Student: A valine sits on a strand in the middle of this site on XdhC, the xanthine dehydrogenase accessory protein. How does the minibinder meet it?

Target: MNGPARSLRTAPNPTFAQGTGQRNRATGAPAPMHIVLFGAGHVGHALVTLLGALPCVVQWVDTRDELFPDECPPNVQPEPTDTPEAVVDAAPPGAYFLVMTHNHALDFSLAAQIMRRRDYAYFGMIGSRTKRVKFERRLAARGVDPARLVEMVCPIGVAGIVDKAPGAIAVAVCAELLQARSGMPVADAKAAASGRARDDVSCAR

Starting binder: NEEKKERKREAKRLFIDFFYYVREGDYEKAKKTYEEFIEKFGDDKNKSKTVEFLREQFEEFEKAYKEQNQ

Predicted complex (target, then binder):
Amino acid sequence: MNGPARSLRTAPNPTFAQGTGQRNRATGAPAPMHIVLFGAGHVGHALVTLLGALPCVVQWVDTRDELFPDECPPNVQPEPTDTPEAVVDAAPPGAYFLVMTHNHALDFSLAAQIMRRRDYAYFGMIGSRTKRVKFERRLAARGVDPARLVEMVCPIGVAGIVDKAPGAIAVAVCAELLQARSGMPVADAKAAASGRARDDVSCAR
Amino acid sequence: NEEKKERKREAKRLFIDFFYYVREGDYEKAKKTYEEFIEKFGDDKNKSKTVEFLREQFEEFEKAYKEQNQ
């Protein structure tokens, strides 16, 4: 009588081994994204509205239960928790991690937790280029391979949208998620759009 | 209270596992997970929209799976 609750978990967070960027052989359709969204502020709310209409399922995480609406889109699971880092650890392989808590200490703690994994499909974080540089330095100091720092997409969202309204930010984020779902290397696309891509990080200078 | 919290965690886990198996194309595990969710939570008034969503998603997945294997 080995009940599911005692021994049945999805596999431990293994190295991402099987491709999920292809059409599902069982259906011929691309699989839905598994999104883990940290933050129930204004951008988080705007984003969930759009995600309700996209091919995804969402774990919507915040420590503050009172920020979640009474009703969510049916593909969205609100998860109030005092331990959001545990949600990173429990997420299935191929998850899309979105970090937008606007608490810099929590954002960094989540970033560090996410970077310990190698099996996510996407990692994006709200913030400025200044925040990105600071976080990259701190992650490198904690032993994160410098070649992996490009995996942390910050600012989150496709380049070229400068409007700061939560709805505009949400549109930019959804577009970037759909690019990642379609197999576009988001880091390369964002670097190309900036026009000063990897040349700025050359150690030769 | 612990039973209520555990029940909520179980519902979330089954929801997440279902979509993971759909993404992997594992029909047998997706079906088993779906059936377990419906058995445990199908009459839960607070989850009626989630139950309907899962039912629609499984029916679509099952139809596509059977068409590919016929």
């Amino acid at each position: 009588m080995n009940g599911p609750a005692r021994s049945l978990r999805t596999a431990p967070n293994p190295t991402f081994a099987q491709g999920t960027g292809q059409r599902n052989r069982a259906t011929g359709a691309p699989a839905p994204m598994h999104i883990v969204l940290f933050g129930a502020g204004h951008v988080g709310h705007a984003l969930v509205t759009l995600l309700g209409a996209l091919p995804c399922v969402v774990q919507w995480v915040d420590t503050r239960d009172e920020l979640f609406p009474d009703e969510c889109p049916p593909n969205v699971q609100p998860e109030p928790t005092d331990t959001p880092e545990a949600v990173v650890d429990a997420a299935p392989p191929g998850a899309y991690f979105l970090v937008m808590t606007h608490n810099h200490a929590l954002d960094f703690s989540l970033a560090a937790q996410i970077m310990r994994r190698r099996d996510y499909a996407y990692f994006g974080m709200i913030g400025s280029r200044t925040k990105r540089v600071k976080f990259e330095r701190r992650l490198a100091a904690r032993g994160v391979d410098p070649a992996r720092l490009v995996e942390m997409v910050c600012p989150i969202g496709v380049a070229g949208i400068v409007d700061k309204a939560p709805g505009a930010i949400a549109v930019a984020v959804c577009a970037e998620l759909l690019q990642a779902r379609s197999g576009m290397p988001v880091a390369d696309a964002k670097a190309a759009a900036s026009g000063r891509a990897r040349d700025d990080v050359s150690c030769a200078r | 209270n612990e039973e209520k919290k555990e029940r909520k965690r179980e519902a979330k886990r089954l929801f997440i596992d279902f979509f993971y198996y759909v993404r992997e194309g594992d029909y047998e595990k997706a079906k088993k997970t779906y059936e377990e969710f419906i058995e445990k939570f199908g009459d839960d008034k607070n989850k009626s929209k989630t139950v309907e969503f899962l039912r629609e998603q499984f029916e679509e997945f099952e139809k596509a799976y059977k068409e590919q294997n016929q």

Tutor: Every structure and binding effect here is computed, not measured. That valine, the target's V57, lies against F15 and F19 of binder helix 1. Nearby, binder I16 touches target H34, Q59 and P92, while helix 3 rests on the target's loops. This design is our first reference.

Student: Does the R13F mutant gain or lose affinity?

Tutor: It is predicted to lose affinity, so the reference stays. Neither side chain at this helix 1 position steadily touches the target. The effect may be indirect, as binder Y20 leaves target P93 and binder R23 leaves target A31.

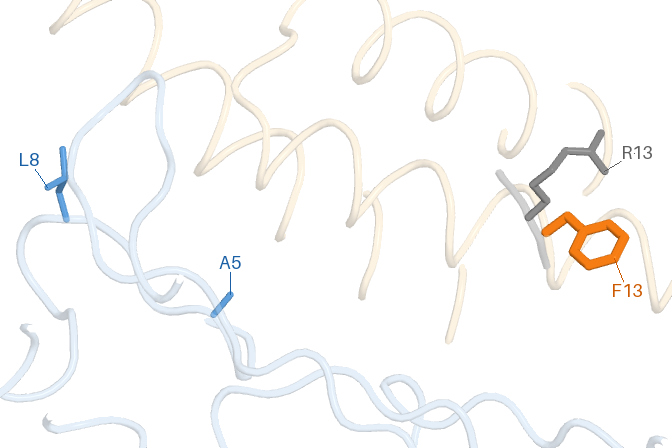
R13F near target A5 and L8, with the old side chain gray, the new one orange and target residues blue. Throughout, dashed lines are the polar contacts of just the one model drawn; a bond that most other predictions lack is treated as absent in the text.

Student: Would K12R loosen the binder's grip?

Tutor: No, its predicted grip tightens greatly, and this mutant becomes the reference. The lysine, on helix 1, hydrogen-bonds to the backbone of target P78. Arginine keeps that bond, lies against target Q77 and E79, and forms a salt bridge with E79. Its broad, charged tip probably serves several partners at once. Binder R23 and E24 also gain links to target R25.

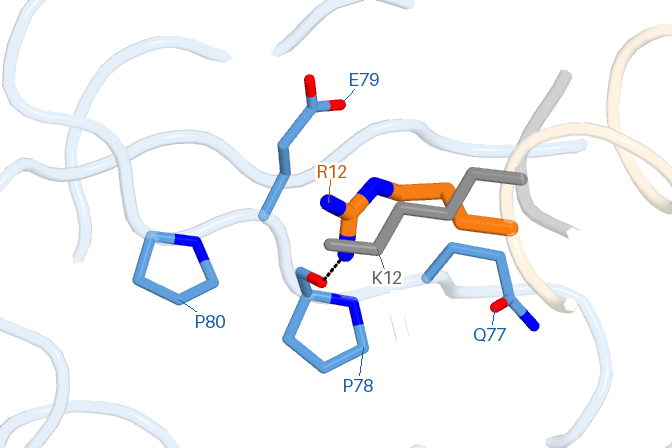
K12R beside target Q77, P78, E79 and P80.

Student: After D17P with F61M, is binding more or less avid?

Tutor: Less avid, by prediction, so both are dropped. On helix 3, residue 61 trades target N24 for A26. The binder shifts, losing its V22 hydrogen bond and E24 salt bridge to that loop. Position 17 has no steady contact either way, though proline may distort helix 1. Either substitution could be responsible.

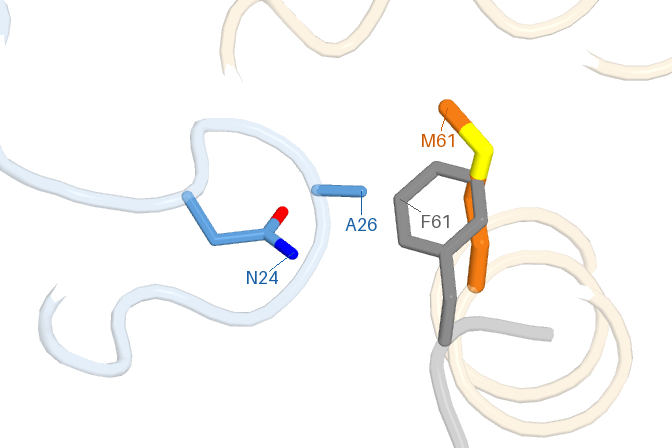
F61M with target N24 and A26.

Student: Does R12E with Y20L bind more tightly or more loosely than the reference?

Tutor: Far more loosely, in the model. Glutamate loses arginine's hydrogen bond and salt bridge, only grazing target Q77 and P78, and target E79 may repel it. Leucine merely brushes target P92, whereas the helix 1 tyrosine rests on both L8 and P92.

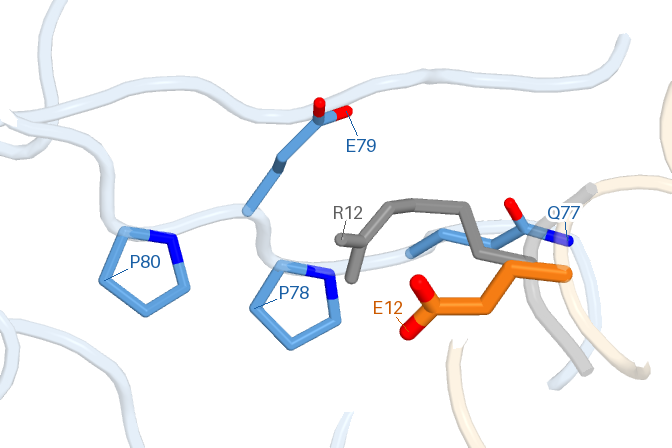
R12E beside target Q77 through P80.

Student: What is the expected outcome of D43E?

Tutor: Likely comparable to the reference, which stays. This binder loop position keeps its charge and has no lasting target contact with either residue.

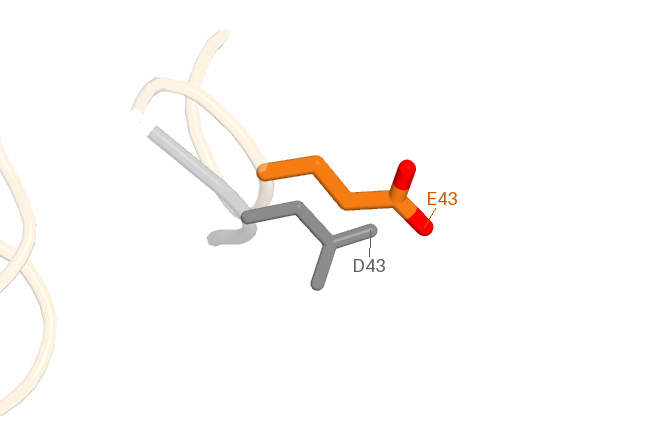
D43E, with no target residue near enough to draw.

Student: Should I expect Y20E with N69R to leave binding intact, or change it?

Tutor: Expect it roughly intact; neither is carried forward. Residue 20 keeps target P92 but loses L8, and residue 69, on helix 3, gives up a faint touch on target A26. Binder R23's bond to target P93 and binder E24's salt bridge also go, suggesting that neither is essential.

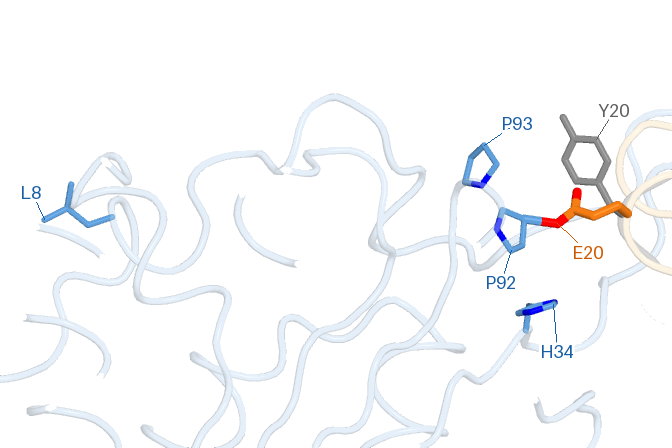
Y20E among target L8, H34, P92 and P93.

Student: Does T50V gain or lose affinity?

Tutor: Neither; computed affinity is about unchanged, and threonine stays. It skims target P74 and Q77 from helix 3. The similarly sized, nonpolar valine settles against P74 without evident benefit.

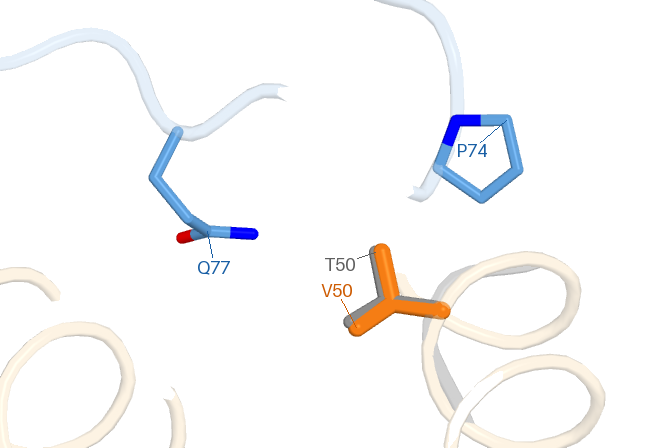
T50V with target P74 and Q77.

Student: If the R12Y mutant were made, would it lose grip?

Tutor: Yes, its modelled grip loosens sharply. Tyrosine still lies against target Q77 and E79, but lacks the salt bridge and the bond to the P78 backbone. New contacts from binder I16 and T50 do not compensate. This suggests that arginine's charge and hydrogen bonding matter more than its bulk.

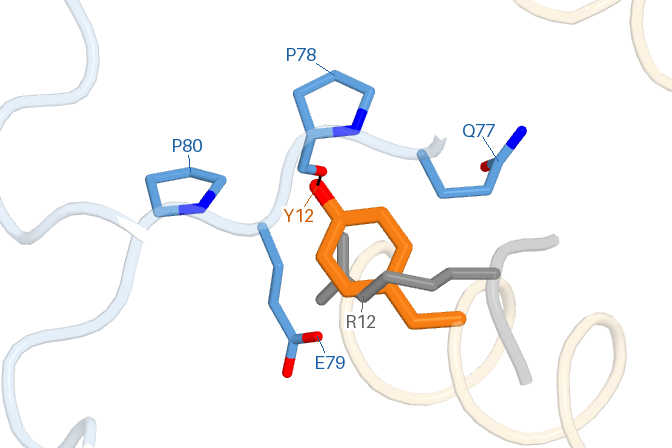
R12Y beside target Q77 through P80.

Student: With R12N and R23F, does it bind more or less avidly?

Tutor: Much less avidly, the prediction says. Asparagine keeps only the bond to target P78. At binder position 23, on helix 1, phenylalanine touches target A31 and P32, but the hydrogen bonds to Q22, R25 and P93 vanish. Both positions shed polar contacts, so the cost cannot be assigned to just one.

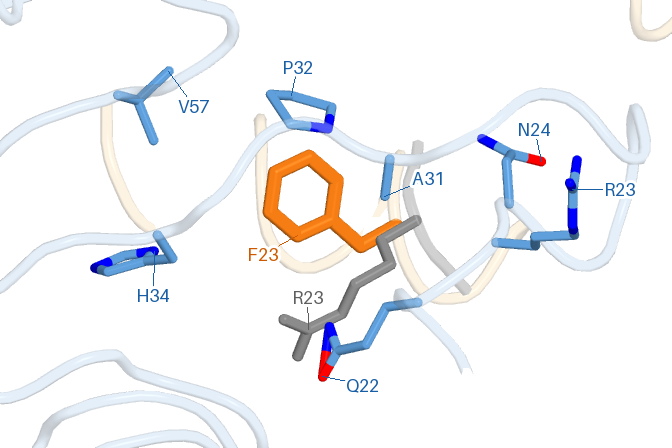
R23F near target Q22, A31 and P32.

Student: Is F15L with R23Y tighter or looser than the reference?

Tutor: Far looser, as computed. Leucine retains target Q77 but loses V57 and N75, and binder F53 also comes off V57. Tyrosine keeps target Q22 and A31 and adds target F16, but the bonds to R25 and P93 go. Uncovering the valine is a plausible cause, though neither substitution is tested alone.

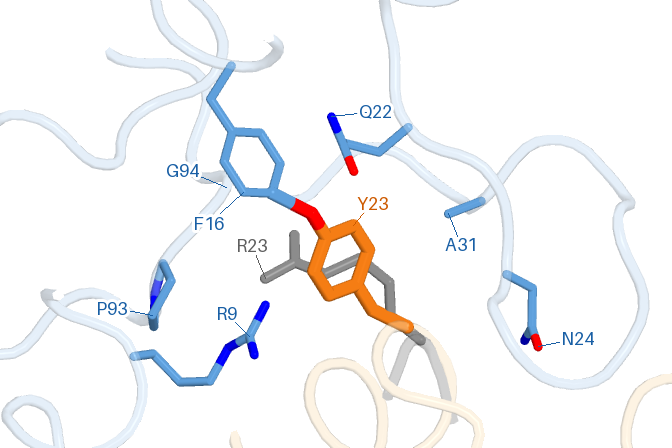
R23Y near target F16, Q22 and A31.

Student: What binding is expected from R12Y with F53K?

Tutor: Likely severely impaired. In the reference, F53 on helix 3 covers target V57, P74 and N75. The mutant cannot be placed reliably, so its contacts are unknown. Lysine may suit that patch poorly, but R12Y is already very costly alone.

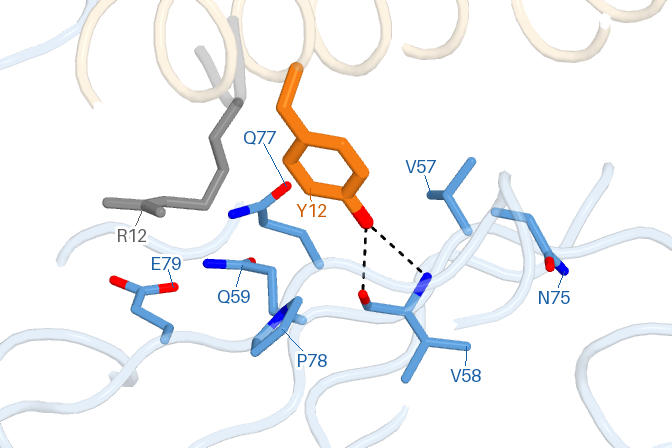
R12Y with target residues including V57, Q77 and E79.

Student: Should E67A leave binding intact, or change it?

Tutor: It is predicted to leave it intact, and the reference stands. Neither glutamate nor alanine steadily engages the target from this spot on helix 3.

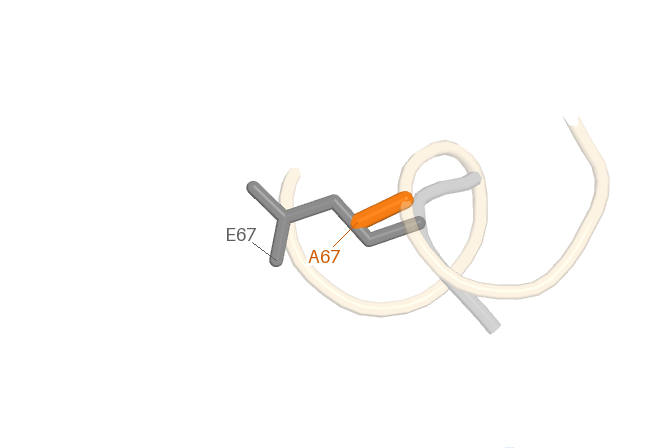
E67A, with no target residue close enough to show.

Student: Does R12Y with E24R gain or lose affinity?

Tutor: It loses a great deal of predicted affinity. The mutant removes two helix 1 residues that form salt bridges, with target E79 and R25. An arginine facing R25 might be repelled, but there is no dependable structure to check, and R12Y could suffice.

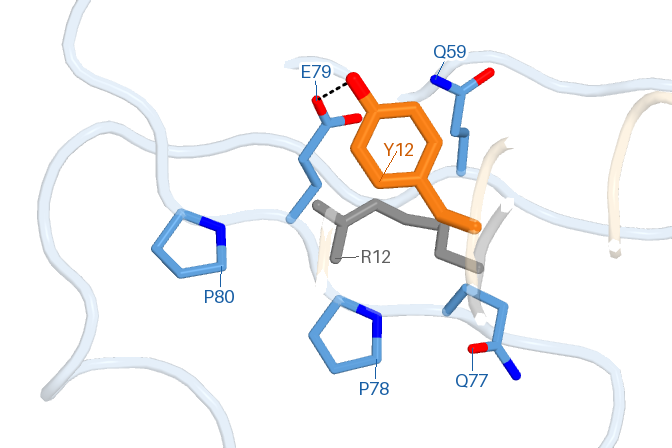
R12Y with target Q59 and Q77 through P80.

Student: Would F19L with Y65F lose grip?

Tutor: Yes, its grip is expected to loosen greatly. Yet residue 19 still touches target V57, and residue 65, on helix 3, still touches target A26. Binder R23 loses its backbone bond to target R25, while binder Q68 gains A26. These contacts hardly explain so large a drop; perhaps leucine covers the valine less fully.

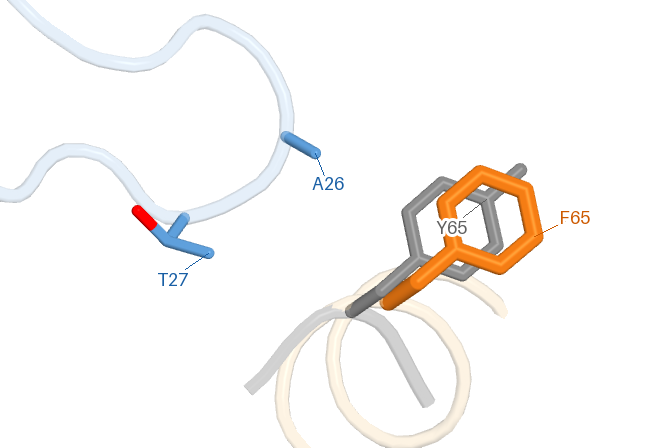
Y65F with target A26 and T27.

Student: After I16F with Y34L, is binding more or less avid?

Tutor: More avid, in the model, and this mutant becomes the reference. Isoleucine touches target H34 and Q59; phenylalanine adds V57, V58 and Q77, spreading across the strands. Binder Y20 and R23 lose target P92 and P93, respectively. Binder position 34, on helix 2, has no steady contact before or after, so the new ring is an appealing explanation, but the two effects are not separated.

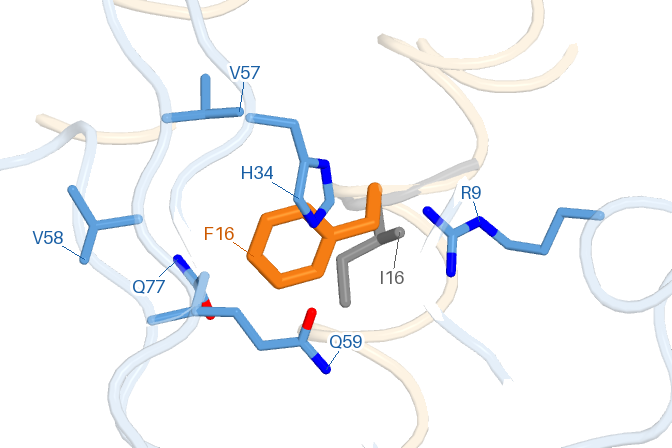
I16F among target H34, V57, V58, Q59 and Q77.

Student: Does K29R with F61N bind more tightly or more loosely than that reference?

Tutor: Neither; it is predicted to bind about as well, and is not kept. Position 29, on helix 2, stays without steady contact. Asparagine hydrogen-bonds to target N24 where phenylalanine rests against it. Binder Y27 and Q68 gain hydrogen bonds to the same loop while binder A64 loses target T27, apparently an even trade.

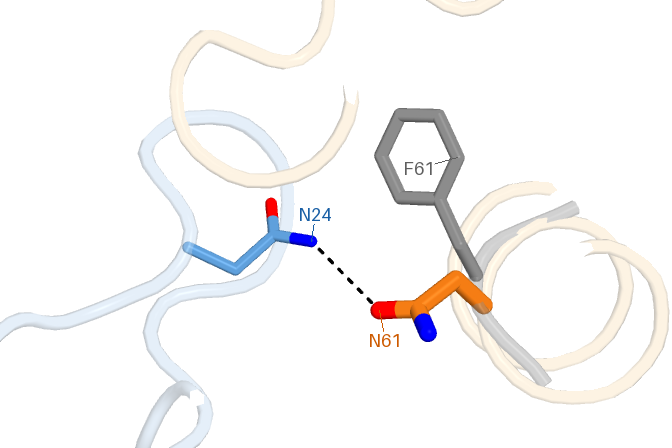
F61N with target N24.

Student: Which design is best overall?

Tutor: The one carrying K12R, I16F and Y34L, predicted to bind far better than the start, with a confidently modelled interface: NEEKKERKREARRLFFDFFYYVREGDYEKAKKTLEEFIEKFGDDKNKSKTVEFLREQFEEFEKAYKEQNQ

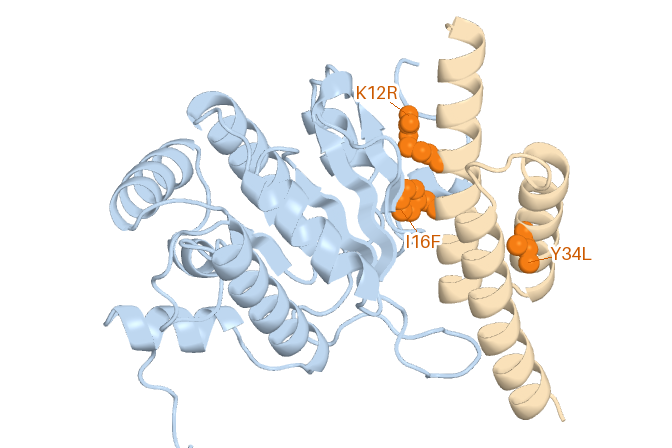
The final complex, with the target pale blue, the binder pale orange and side chains that differ from the start as orange spheres.

Student: What does this target want from a binder?

Tutor: The predictions favor arginine at binder position 12, lying along target Q77 and E79 and bonding to the P78 backbone, although its salt bridge is absent from the final model. They favor phenylalanines at binder 15, 16, 19 and 53 around target V57, and arginine at binder 23 bonding to the target loop at Q22 and R25. The evidence for those five comes from contacts and paired substitutions, so it is less certain.

Binder positions 43, 50 and 67 tolerate the substitutions tried, and 20 and 61 each accept a polar replacement. The predictions argue against replacing binder R12, putting phenylalanine at 13 and, more tentatively, shrinking the rings around the valine or placing proline within helix 1.